A helical minibinder against vem-1

The surface that the binder covered lies on the cytochrome b5 heme-binding domain of Caenorhabditis elegans vem-1. Helices and loops there present a patch of aromatic side chains and a methionine, interspersed with polar and charged groups. All structures and outcomes were computed, and none was checked by experiment.

Target sequence: MSDMTVEELRKYDGVKNEHILFGLNGTIYDVTRGKGFYGPGKAYGTLAGHDATRALGTMDQNAVSSEWDDHTGISADEQETANEWETQFKFKYLTVGRLV

Starting binder sequence: STLQKIGNAMMQIIEILEIIDQTLNAPDAGSPKGKRPIKILIDLLKKAIKSLKKYIKMLIEEINQ

The two are predicted to dock like this:
């Protein structure tokens, strides 16, 4: 699979592209099969095409950033929450590559 | 908001339960290899429940202030 920048990631939002991707701890996950949650207009559609680490770590789906690796201000407990989400996602979703 | 965190924790629990259900219905569910993912998923579930309890306590404190 391929590594990509956040600019390249943006198009994988279920609208510009049929695939829905987001970043988590620097790894890109294909969450297209979860489009009921991550698709356009869905409860977690704000994560699509973004680095979702802060959002998942803080449990706030609106805490996405326009920049890669915006983990500033995230606590150790919030980072652990993001890691727990990632363990869960590895059971369900394919990985695409790394955010660069 | 605290309500958003509660909602998100509840959805996380639901998704973990769905993964557990799918794993239990897999062809190798009774084998030693099939049982290891269940232990990991149960541990994730316990952590998600602990987080939900924390957020509920936070909400109760906010209501009482």
């Amino acid at each position: 699979m391929s590594d990509m920048t956040v600019e390249e990631l943006r198009k994988y939002d279920g609208v510009k592209n049929e695939h829905i991707l987001f970043g988590l701890n620097g790894t890109i996950y294909d969450v297209t099969r979860g489009k009921g949650f991550y698709g356009p207009g869905k409860a977690y559609g704000t994560l699509a095409g973004h680095d979702a680490t802060r959002a998942l770590g803080t449990m706030d789906q609106n805490a996405v950033s326009s920049e890669w690796d915006d983990h500033t201000g995230i606590s150790a407990d919030e980072q652990e929450t993001a890691n727990e989400w990632e363990t869960q996602f590895k059971f369900k979703y394919l990985t695409v590559g790394r955010l660069v | 908001s605290t309500l958003q965190k509660i909602g998100n924790a509840m959805m996380q629990i639901i998704e973990i339960l769905e993964i557990i259900d799918q794993t239990l219905n897999a062809p190798d569910a009774g084998s030693p290899k099939g049982k290891r993912p269940i232990k990991i998923l149960i541990d994730l579930l316990k952590k998600a429940i602990k987080s939900l309890k924390k957020y509920i306590k936070m909400l109760i404190e906010e209501i009482n202030q």

At the start, the binder's first helix ran from target Met59 past Tyr44, Phe37 and Trp85 to Gln88 and Phe91. Its second helix lay against target Glu84, Thr87, Gln88 and Phe91, and also reached Met59. This design served as the first running best.

1. A9I with Q12F ranked lower than the start. In the first helix, Ile9 rested on target Met59, which alanine had only grazed. Gln12 had lain against target Trp85 and hydrogen-bonded to Gln88; Phe12 gave up that bond and reached Tyr44, Leu56 and Met59 as well as Trp85. The binder shifted, and its Lys5 lost hold of target Thr58 and Met59. The added bulk may have displaced the helix, though neither mutation was tested alone.

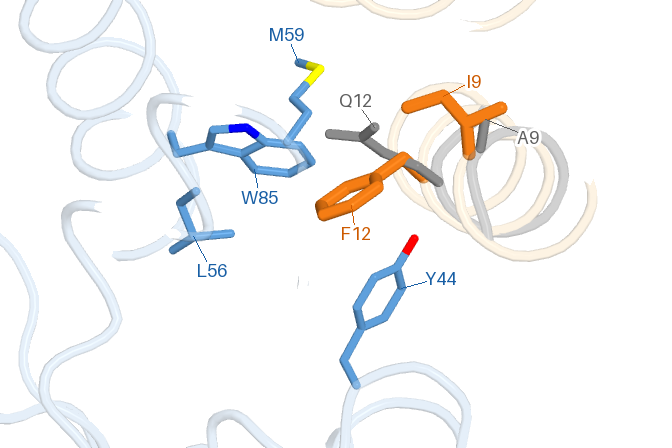
Q12F and A9I near target Tyr44, Leu56, Met59 and Trp85, with the old binder laid onto the new pose, old side chains gray, new ones orange and target residues blue. Each close-up shows one of several predicted models, with close polar atoms joined by dashes; the text counts only contacts that most of the models share.

2. L44W was disfavored by the calculation. Leu44, in the second helix, had fitted against target Glu84, Thr87 and Gln88. The mutant could not be placed reliably, so its contacts are unknown, but an indole may be too large for the space that leucine filled.

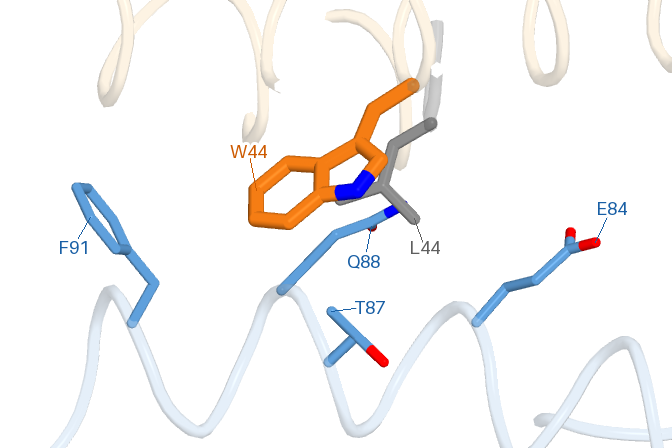
L44W beside target Glu84, Thr87, Gln88 and Phe91.

3. Predicted affinity was far lower with Q4A and Y55W. Gln4, early in the first helix, had only brushed the target loop from Met59 to Asn62, while Tyr55 in the second helix had leaned on Met59. No dependable binding arrangement emerged, and the loss cannot be divided between the two mutations.

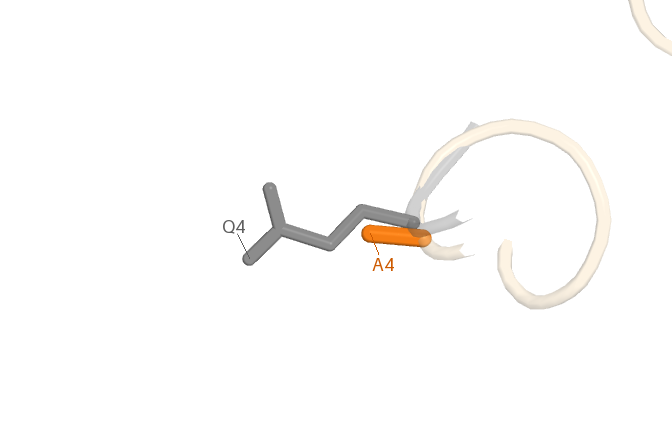
Q4A, with the old binder laid onto the new pose and no target residue near enough to draw.

4. Q4G alone ranked far lower, again leaving the binder's placement uncertain. The faint contacts of Gln4 do not explain so large an effect. Glycine may have loosened the start of the helix, but that would not apply to the helix-friendly alanine of the preceding mutant.

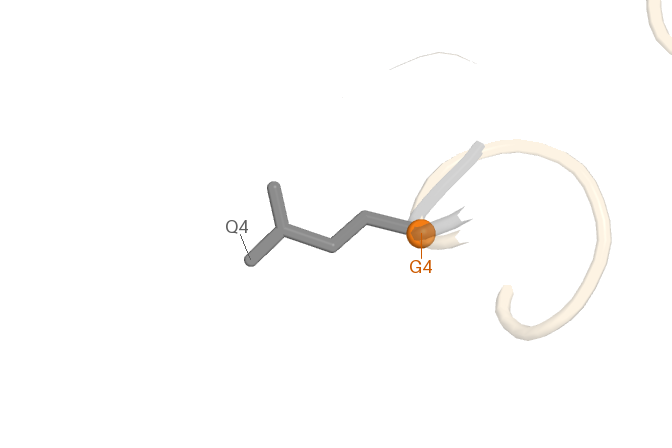
Q4G, with the old binder superimposed on the new pose and no target residue within drawing range.

5. Q4G with E15Q was predicted to be very harmful. Glu15, in the first helix, had touched target Phe37 and hydrogen-bonded to Gln88. Glutamine preserves its shape without the charge, but the model offered no trustworthy contacts. Since Q4G had been strongly disfavored alone, the mutant said little about position 15, and the start remained the running best.

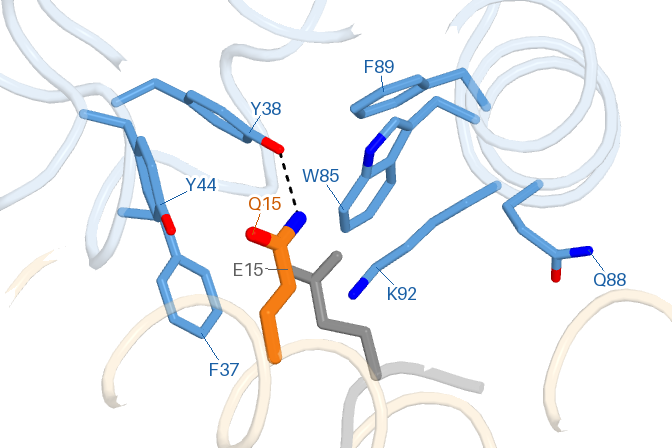
E15Q among target Phe37, Tyr38, Tyr44, Trp85, Gln88, Phe89 and Lys92.

6. K47S was favored by the calculation and became the running best. Lys47, in the second helix, had rested against target Glu84 without forming a salt bridge. Ser47 made a hydrogen bond to the same residue. A short hydroxyl side chain probably met the carboxylate more readily than a long, flexible lysine, despite the latter's complementary charge.

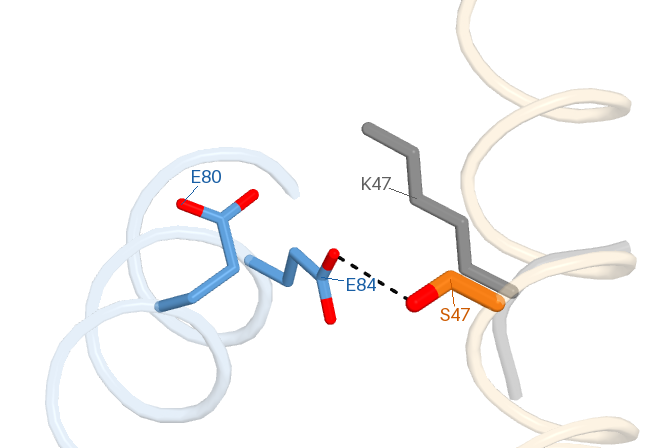
K47S with target Glu80 and Glu84.

7. Q22E with S51R ranked higher, and both were carried forward. Neither original residue had made a lasting contact. Arg51 reached from the second helix to lie against target Met59 and Thr81, hydrogen-bond to Thr81 and form a salt bridge with Glu84. Glu22, in the first helix, just reached target Arg33. The richer contacts suggest a larger role for the arginine, but no mutant separated the two.

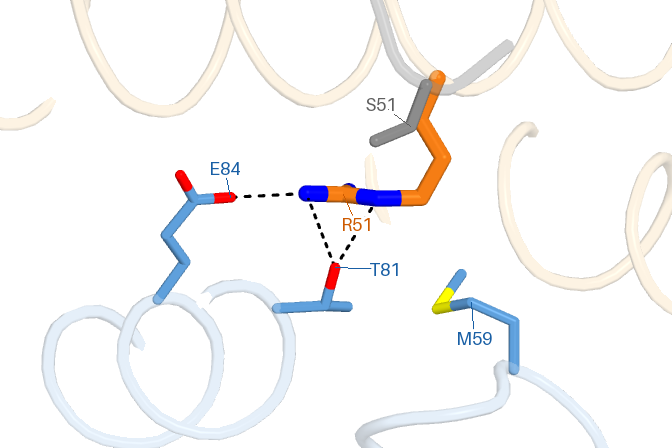
S51R with target Met59, Thr81 and Glu84.

8. I16L was predicted to be harmless but brought no gain, and was not kept. Both isomers sat against target Gln88 from the first helix, so the position of the branch seemed to matter little. Binder Arg51 lost its hydrogen bond to target Thr81 at no evident cost.

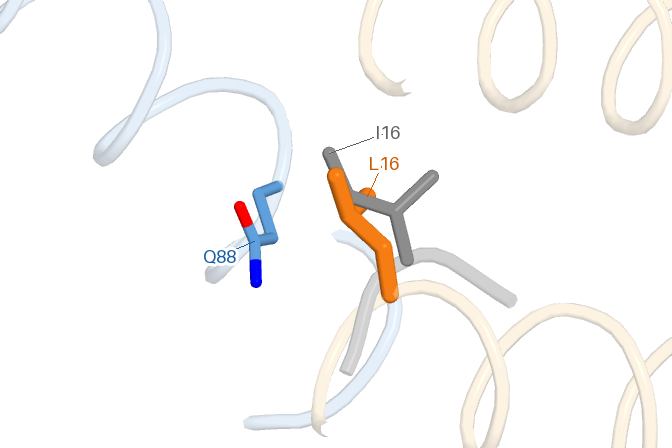
I16L against target Gln88.

9. E15N with I19Y was strongly disfavored by the calculation. The shorter Asn15 only skimmed target Phe37, on which glutamate had rested, and Trp85. One turn along the helix, Tyr19 lay against target Lys92, whereas isoleucine had met Phe91. Binder Gln12 also lost its hydrogen bond to target Gln88, and Leu44 its contact with that residue. The middle of the interface appeared to loosen, through either mutation or both.

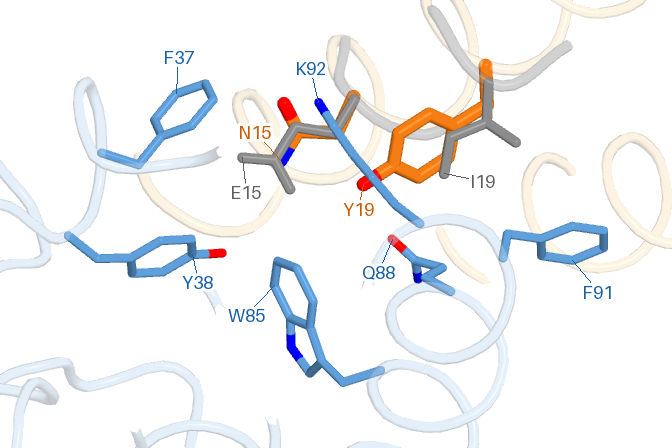
E15N and I19Y with target Phe37, Tyr38, Trp85, Gln88, Phe91 and Lys92.

10. N8M raised predicted affinity and joined the running best. Asn8, in the first helix, had hydrogen-bonded to target Tyr44, Gln61 and the backbone of Met59. Met8 instead nestled among Tyr44, Met59, Gln61 and Trp85, with a backbone hydrogen bond to Tyr44. Binder Gly7 gained a backbone bond to the same tyrosine, and Met11 gained contacts with target Tyr38 and Trp85. This largely nonpolar site apparently suited a flexible hydrophobic chain better than a small amide.

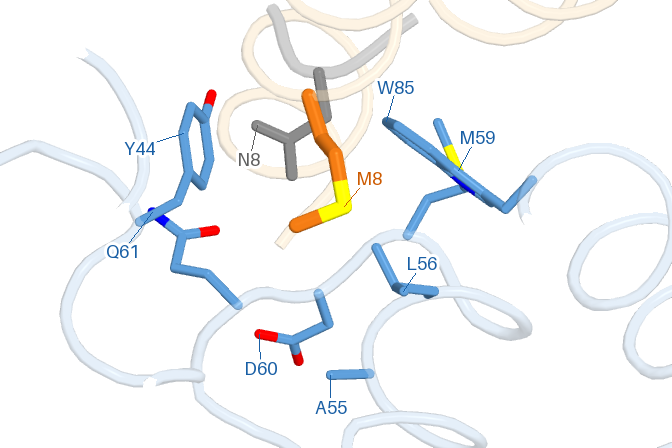
N8M among target Tyr44, Ala55, Leu56, Met59, Asp60, Gln61 and Trp85.

11. E15Y with I40N ranked far lower. Glu15 by then hydrogen-bonded to target Tyr38 and Tyr93; Tyr15 retained those bonds and added contacts with Trp85, Phe89 and Lys92. In the second helix, Asn40 lost the contact that isoleucine had made with target Phe91, while binder Gly7 and Met8 lost their backbone bonds to target Tyr44. The extra aromatic contacts did not compensate, and the cause could have been the missing charge, crowding or poorer cover of Phe91.

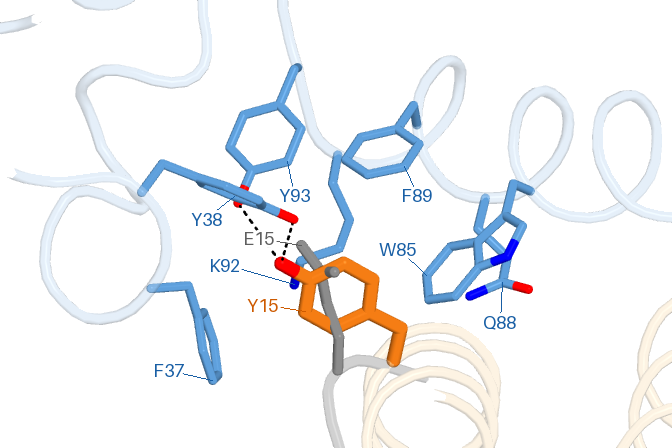
E15Y among target Phe37, Tyr38, Trp85, Gln88, Phe89, Lys92 and Tyr93.

12. P37K was predicted to be helpful and was retained. Proline and lysine both lay against target Phe91, and the one new contact was elsewhere, between binder Ile14 and target Phe37. The local contacts therefore explain little. Lysine may have regularized the second helix by restoring a backbone NH, while its methylene groups still covered the ring.

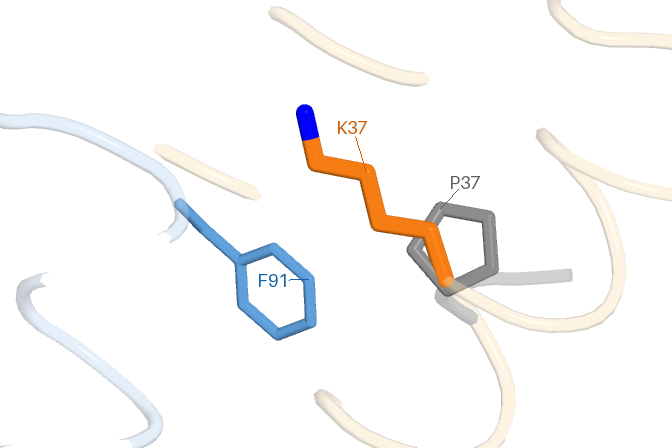
P37K beside target Phe91.

13. E18Y left predicted affinity about the same and was not adopted. Glu18, in the first helix, had formed a salt bridge with target Lys92, which tyrosine scarcely reached. Binder Gln4 gained a contact with target Gln61, while others lapsed, including that of binder Met8 with target Trp85. The salt bridge seemed to contribute little.

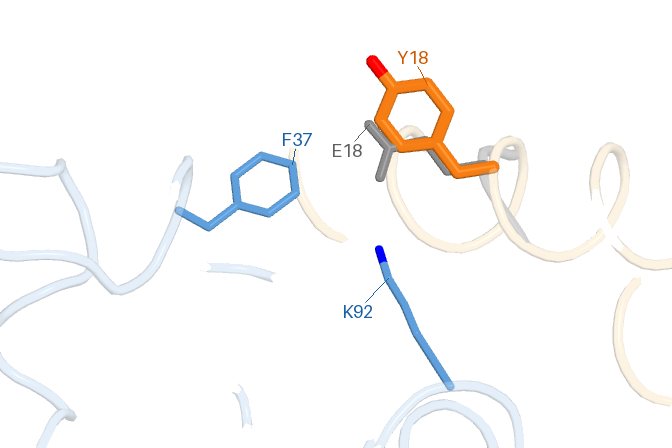
E18Y with target Phe37 and Lys92.

14. E18I ranked level with the running best, which kept Glu18. Isoleucine made only glancing contact with target Lys92, and binder Glu15 also lost its salt bridge to that lysine. With two unlike replacements tolerated, these ion pairs may have gained about as much as they paid to shed water.

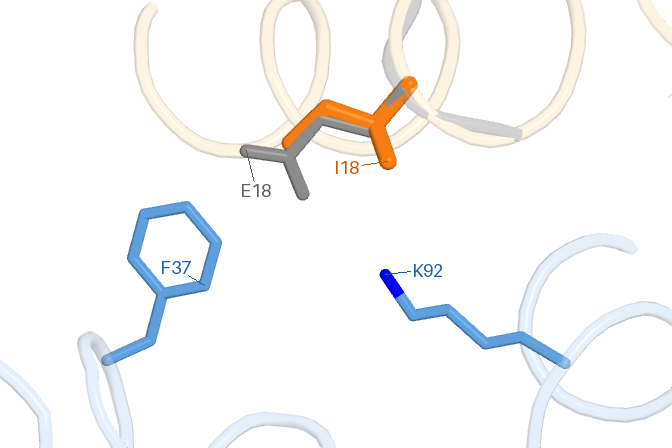
E18I with target Phe37 and Lys92.

The best design overall was mutant 12, which carried N8M, Q22E, P37K, K47S and S51R. It ranked far higher than the start, and its interface was predicted with confidence.

Final binder sequence: STLQKIGMAMMQIIEILEIIDETLNAPDAGSPKGKRKIKILIDLLKSAIKRLKKYIKMLIEEINQ

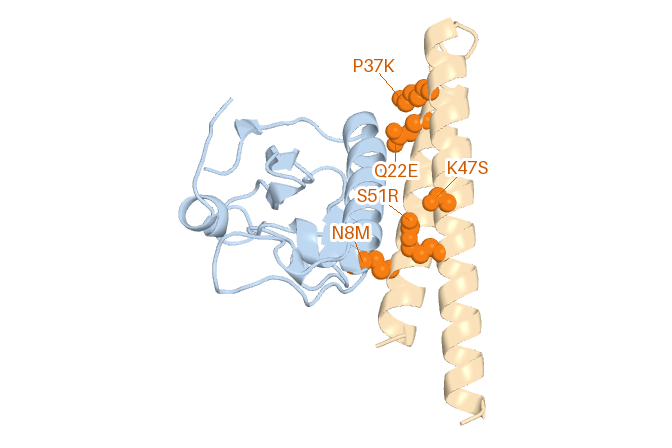
The final complex, with the target pale blue, the binder pale orange and side chains that differ from the start as orange spheres.

The predictions favored a nonpolar core with well-placed polar partners. On the binder's first helix, this meant methionines at 8 and 11 against target Tyr44 and Trp85, Gln12 bonded to target Gln88, and Glu15 bonded to target Tyr38 and Tyr93, although positions 12 and 15 were changed only in pairs and 11 never. On the second helix, it meant lysine rather than proline at 37, covering target Phe91 alongside aliphatic residues at 40 and 41, leucine at 44, and serine at 47 and arginine at 51 engaging target Glu84. Binder Glu22 paired with target Arg33 in the final model, while positions 16 and 18 tolerated the replacements tried. The calculation argued against glycine at 4 and tryptophan at 44 and, less separably, against the pairs that put larger aromatic side chains at 12, 15, 19 or 55.